# Side-chain changes in a minibinder against a Clostridium single-stranded DNA-binding protein

An exposed beta sheet poses an awkward chemical problem. At this site on a Clostridium single-stranded DNA-binding protein, threonines and nonpolar side chains lie among acidic and basic ones. A binder has to displace water from that mixed surface while compensating the polar groups it covers.

The target sequence: MNKVLLVGNLTRDPEINYSKDKGVPYTKCTLAVDNKITKITHFIPFVIFDKSAEALCEYAKKGSKIGITGYIKTNSFSRNDSTIYSTDIIAETFEFINYSKKSVTTKESEKLEIVSNDAIPF

The starting binder, a helical protein of 63 residues: SNYAYFSREELRQALNNPEAMAFMDQKERESFADDAKALGDPELYNRLKAAVEYYKKLAEEQQ

Here is the predicted structure of the unmutated complex.
Amino acid sequence: MNKVLLVGNLTRDPEINYSKDKGVPYTKCTLAVDNKITKITHFIPFVIFDKSAEALCEYAKKGSKIGITGYIKTNSFSRNDSTIYSTDIIAETFEFINYSKKSVTTKESEKLEIVSNDAIPF
Amino acid sequence: SNYAYFSREELRQALNNPEAMAFMDQKERESFADDAKALGDPELYNRLKAAVEYYKKLAEEQQ
């Protein structure tokens, strides 16, 4: 079994690309994934293809919370007489997670907190 | 809109992840600096702008 399940927030507006050989639509994105136990955010790159890539690029934006399902793919290629190895996450599906908590960490949330702590004399 | 998508801590952790930062393109790295600007954090903003320039030069050297 080779399966990856991730939930997190997109770090950019996705942009569509097309493969040179067959014109396959794809997009490369990074998902910000929080670990609530360690308090560490992991920035995890992934690639998605075909109709799922087109849908992601059409409907998602920076800050969108999504869940992805996919798998890990290993690659190697030659560069300047060396072999370069990579490990990639290939997303097969994605789903939007209806979650607005990300916007609460905005400047407005911090401003409201400051205003509520200030005493205004008449 | 004029708000931050990521918190100060998330932006710091992005800066401390060179593999992810190198994977991102210039637009994406600049959007992190925009978040720091919206948060009103000039030190974090300057660090993110410096990272944008660093990875821009690195990409030009690698073609």

All structures and binding effects here are model predictions, and experiments might show something different. Each trial was compared with the parent sequence, meaning the best design up to that point.

## Trial 1: phenylalanine 32 to threonine

Changing phenylalanine 32 to threonine, in the binder's third helix, reduced predicted binding. The ring had rested against target Thr11 and Phe43. The variant could not be placed reliably, but a small, polar threonine probably covered that surface less well.

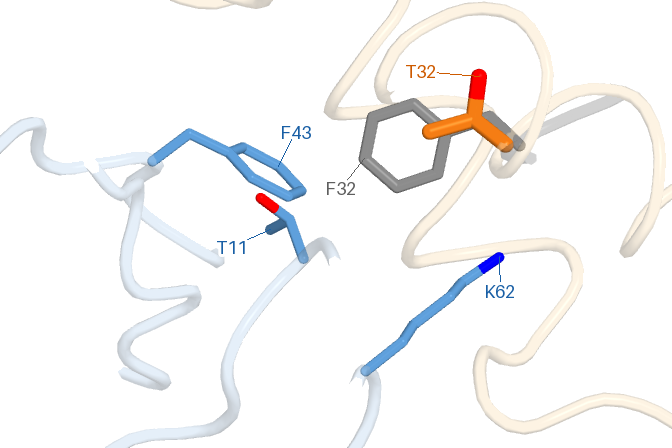
Phenylalanine 32 to threonine, overlaid on the parent's pose, with the old side chain gray, the new one orange, and target Thr11, Phe43 and Lys62 blue. Here and below, any dashes link polar atoms that lie close in one sampled model; the discussion ignores those that don't recur across predictions.

## Trial 2: arginine 8 to lysine and lysine 27 to asparagine

Together, arginine 8 to lysine in the first helix and lysine 27 to asparagine in the third were predicted to weaken binding. Binder Arg8 had formed a salt bridge with target Glu110, and binder Lys27 with target Glu15. Asparagine cannot supply a positive charge, but with simultaneous changes and no dependable structure, neither could be assigned the loss.

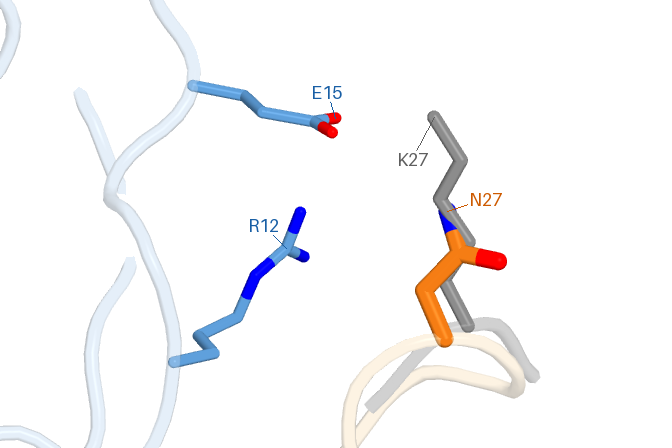
Lysine 27 to asparagine, beside target Arg12 and Glu15.

## Trial 3: phenylalanine 23 to lysine

Predicted binding was essentially unchanged by phenylalanine 23 to lysine, in the second helix. The ring had lain against target Lys28 and Pro45. The variant's placement was too uncertain to explain this tolerance, and the starting design remained the parent sequence.

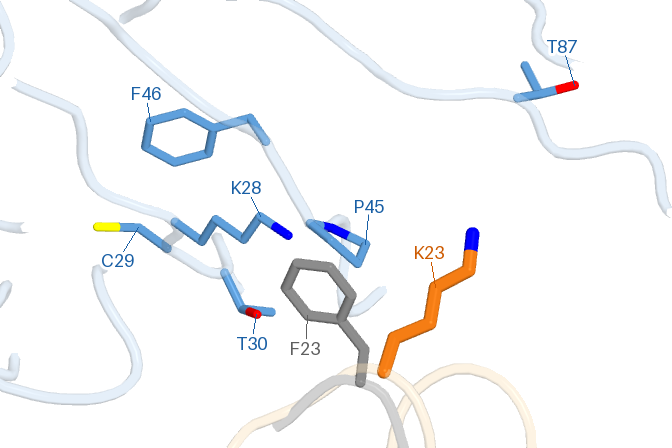
Phenylalanine 23 to lysine, near target Lys28, Thr30 and Pro45.

## Trial 4: glutamate 10 to glutamine and leucine 39 to valine

Glutamate 10 to glutamine in the first helix, paired with leucine 39 to valine in the third, was predicted to strengthen binding. Binder Glu10 had touched target Thr41 while sitting near the similarly negative target Asp34. Neutral glutamine kept the Thr41 contact and hydrogen-bonded to Asp34. The binder shifted, and its Gln13 stopped packing against target Thr41.

Relief of repulsion is a plausible explanation, since binder position 39 had no persistent target contact before or after, though neither change was tested alone. Both were carried forward.

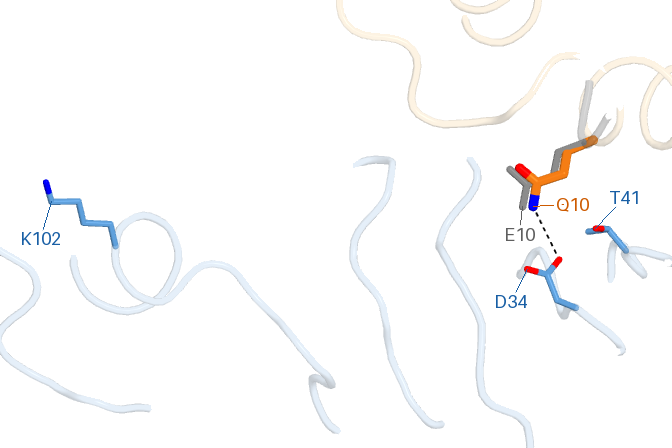
Glutamate 10 to glutamine, with target Asp34, Thr41 and Lys102.

## Trial 5: phenylalanine 23 to lysine

In the new parent sequence, phenylalanine 23 to lysine was predicted to diminish binding. Lysine still reached target Pro45 but lost target Lys28. Other contacts rearranged: binder Glu28, for example, gained a hydrogen bond to target Thr30 and lost its packing against target Thr11. Since the same change had been neutral earlier, the ring's value may depend on how the binder sits.

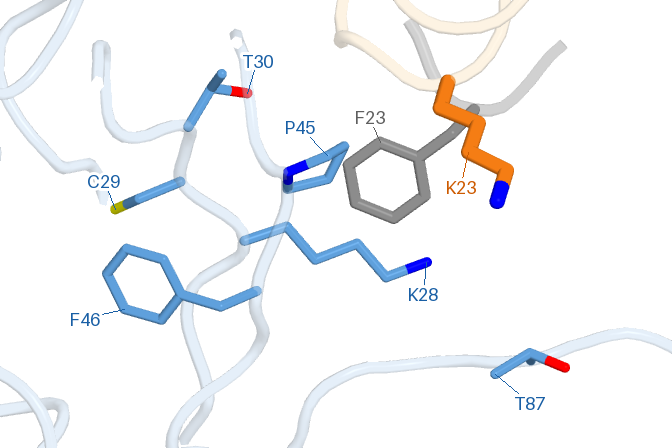
Phenylalanine 23 to lysine, alongside target Lys28, Thr30 and Pro45.

## Trial 6: phenylalanine 32 to glutamine

Changing phenylalanine 32 to glutamine greatly reduced predicted binding. No trustworthy arrangement of the complex emerged. Glutamine is longer than threonine, yet it too failed to substitute, suggesting that target Thr11 and Phe43 favor a broad nonpolar partner.

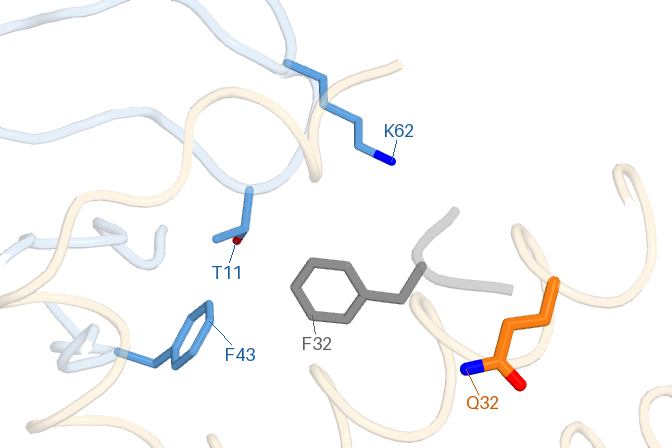
Phenylalanine 32 to glutamine, overlaid on the parent's pose, with target Thr11, Phe43 and Lys62.

## Trial 7: alanine 14 to valine

Alanine 14 to valine, in the first helix, was predicted to stabilize the complex. Both side chains touched target Phe43, and valine's extra methyl groups probably filled the space beside that ring more fully. Binder Gln10 also gained a hydrogen bond to target Thr41, while binder Phe6 lost contact with target Asn9. Valine joined the parent sequence.

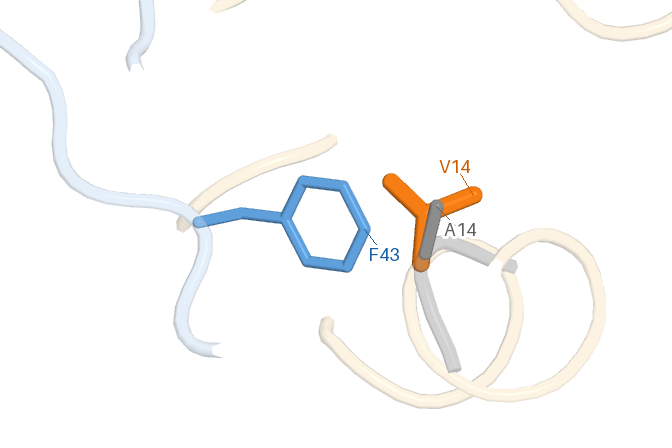
Alanine 14 to valine, beside target Phe43.

## Trial 8: phenylalanine 6 to glutamine

Predicted binding was sharply reduced by phenylalanine 6 to glutamine, in the loop before the first helix. The ring had nestled against target Thr11, Ala32 and Lys62, all of which offer aliphatic carbon. An amide likely suited that patch poorly, although the variant's geometry remained unresolved.

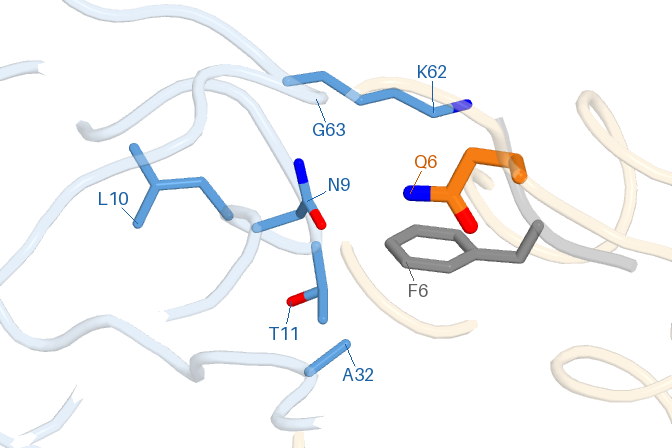
Phenylalanine 6 to glutamine, near target Asn9, Thr11, Ala32 and Lys62.

## Trial 9: glutamine 13 to glutamate

Changing glutamine 13 to glutamate, in the first helix, left predicted binding about the same. Glutamine had hydrogen-bonded to the backbone of target Lys39 and Thr41. Glutamate, whose charged side chain cannot donate hydrogen bonds, instead leaned on target Ile40 and Phe43. Gains elsewhere, including a hydrogen bond from binder Asn17 to the target Phe43 backbone, may have compensated. Glutamine was retained.

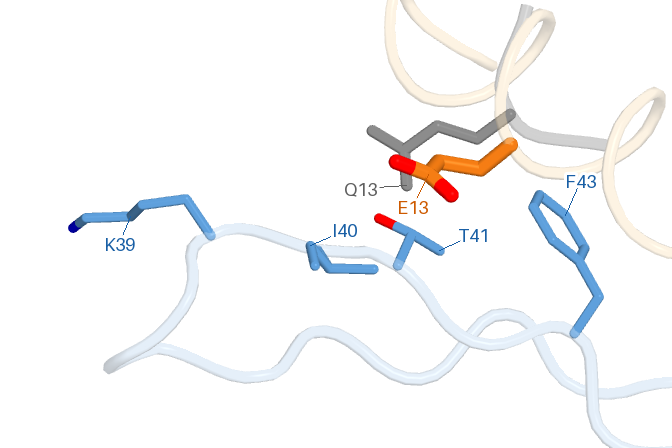
Glutamine 13 to glutamate, with target Lys39, Ile40, Thr41 and Phe43.

## Trial 10: glutamate 28 to leucine

Glutamate 28 to leucine, in the third helix, was predicted to destabilize the complex severely. Glutamate had hydrogen-bonded to target Thr11 and lain against both it and target Arg12. The variant had no reliable placement, but leucine offers neither a hydrogen-bonding side chain nor a negative charge near the arginine, and either loss could matter.

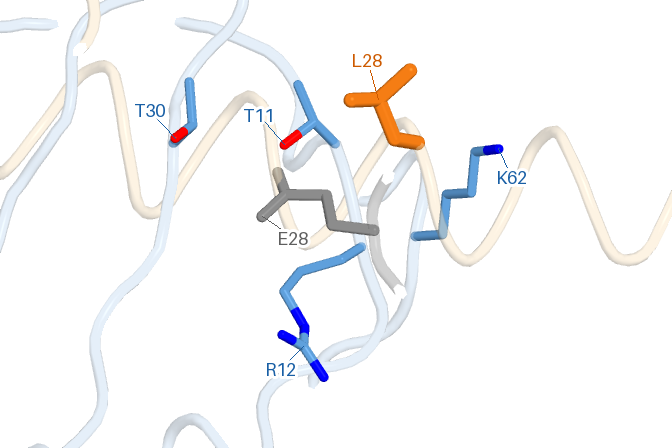
Glutamate 28 to leucine, overlaid on the parent's pose, with target Thr11, Arg12, Thr30 and Lys62.

## Trial 11: lysine 27 to alanine

Changing lysine 27 to alanine was predicted to weaken binding. Lysine had formed a salt bridge with target Glu15 despite lying near the positive target Arg12. Alanine made no lasting contact, and binder Gln13 lost its hydrogen bond to the target Lys39 backbone. The salt bridge apparently outweighed the neighboring repulsion, consistent with trial 2.

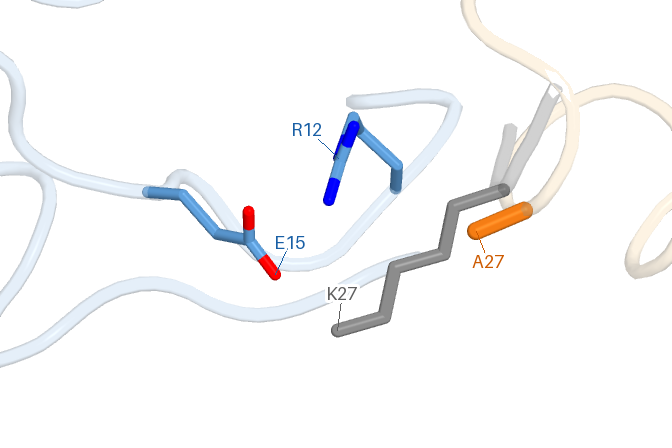
Lysine 27 to alanine, beside target Arg12 and Glu15.

## Trial 12: phenylalanine 32 to aspartate and aspartate 35 to lysine

Combining phenylalanine 32 to aspartate with aspartate 35 to lysine, both in the third helix, greatly reduced predicted binding. The former put a charge where the ring had met target Thr11 and Phe43. The latter turned the salt-bridge partner of target Lys62 into a like charge. Either could be costly, but their effects were not separated, and the modelled arrangement was uncertain.

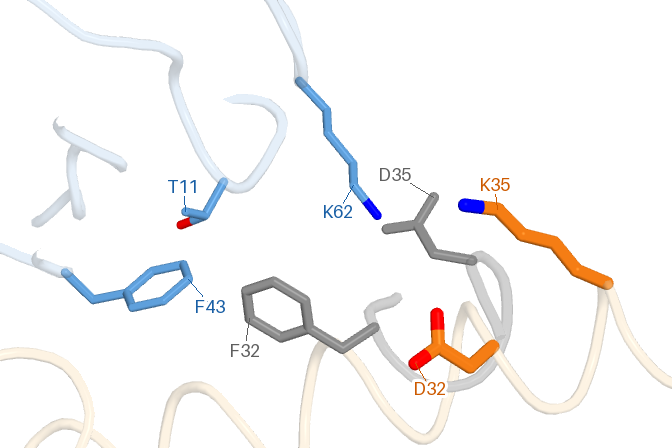
Phenylalanine 32 to aspartate and aspartate 35 to lysine, overlaid on the parent's pose, with target Thr11, Phe43 and Lys62.

## Trial 13: glutamate 28 to histidine

Glutamate 28 to histidine was predicted to diminish binding substantially. Histidine preserved the hydrogen bond to target Thr11 and the packing against target Thr11 and Arg12, although binder Ser31 lost a hydrogen bond to target Lys62. These contacts hardly explain so large an effect. Leucine and histidine both removed a negative charge near target Arg12, which may be the shared cause.

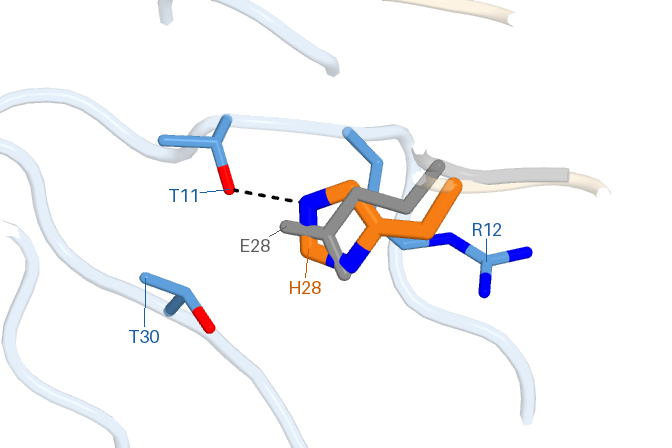
Glutamate 28 to histidine, with target Thr11, Arg12 and Thr30.

## Trial 14: glutamine 10 to histidine

Predicted binding was reduced on changing glutamine 10 to histidine. The ring hydrogen-bonded to target Asp34 and touched both it and target Thr41, but glutamine's hydrogen bond to Thr41 disappeared. Binder Met24 moved from target Thr30 to Phe43, and binder Phe23 lost target Lys28. A flexible amide seemed to fit here better than a ring or an acid.

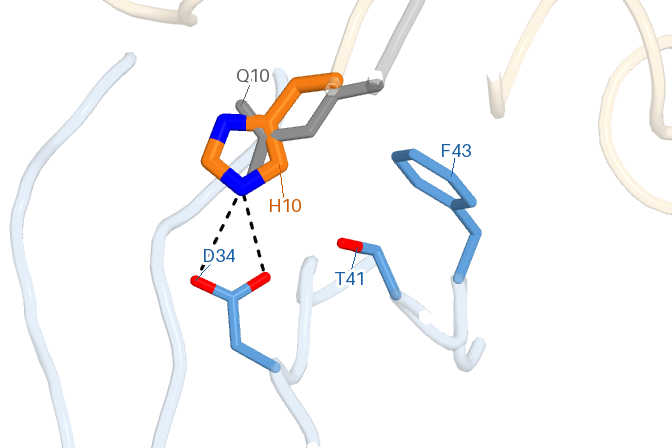
Glutamine 10 to histidine, near target Asp34, Thr41 and Phe43.

## Trial 15: asparagine 17 to glutamine

Asparagine 17 to glutamine, in the loop after the first helix, was predicted to boost binding. Asparagine had only grazed target Phe43. Glutamine settled against it and hydrogen-bonded to the backbone of target Thr41 and Phe43, while binder Ala20 also gained contact with that phenylalanine. The extra methylene presumably brought the amide within reach of the strand. This change was kept.

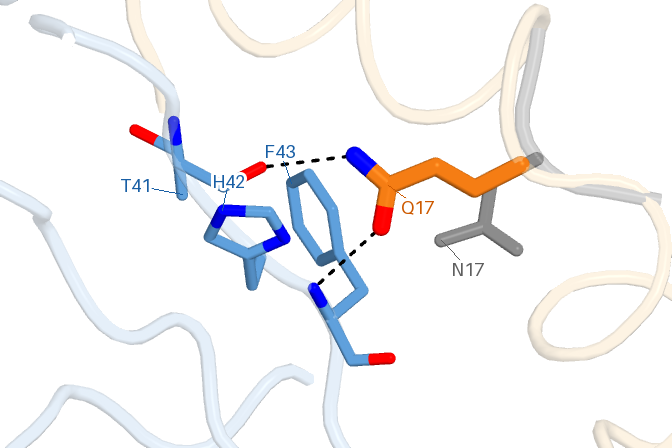
Asparagine 17 to glutamine, with the parent overlaid on the variant's pose, beside target Thr41, His42 and Phe43.

## Trial 16: alanine 20 to tyrosine

Changing alanine 20 to tyrosine, in the second helix, was predicted to weaken binding greatly. Alanine had touched target Phe43, and tyrosine reached target Thr30 as well. However, the binder shifted: its Gln17 lost the hydrogen bond to the target Phe43 backbone, its Phe23 left target Lys28, and its Met24 left target Thr30. The bulky ring probably pushed its neighbors out of position, and alanine was retained.

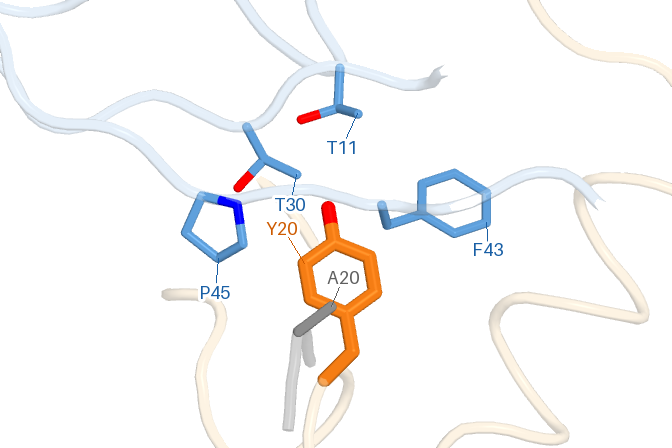
Alanine 20 to tyrosine, with target Thr11, Thr30, Phe43 and Pro45.

## What this target wants from a binder

The best design came from trial 15 and combined glutamate 10 to glutamine, alanine 14 to valine, asparagine 17 to glutamine and leucine 39 to valine. Its predicted binding was greatly improved over the start, and its interface was modelled with confidence.

Its sequence: SNYAYFSREQLRQVLNQPEAMAFMDQKERESFADDAKAVGDPELYNRLKAAVEYYKKLAEEQQ

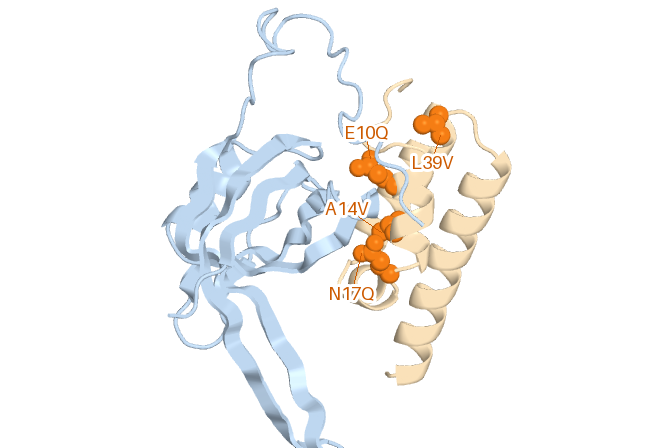
The whole final complex, with the target pale blue, the binder pale orange, and side chains that differ from the start as orange spheres.

The predictions favor well-fitted nonpolar coverage of target Thr11, Ala32 and Phe43. On the binder, that means phenylalanines at positions 6 and 32, valine at 14 and a small residue such as alanine at 20. Binder Phe23 extends the packing to target Lys28 and Pro45, though its benefit depended on the surrounding sequence.

Along the target strand bearing Thr41, they favor neutral amides with enough reach, namely glutamine at binder positions 10 and 17, while position 13 tolerated glutamine or glutamate. Among the charges, they favor binder Glu28 beside target Thr11 and Arg12, and binder Lys27 opposite target Glu15. Binder Asp35 paired with target Lys62, but was never changed alone.

The predictions argue against polar replacements for binder Phe6 or Phe32, a bulky ring at position 20, removing the charge at 27 or 28, and probably an acid facing target Asp34.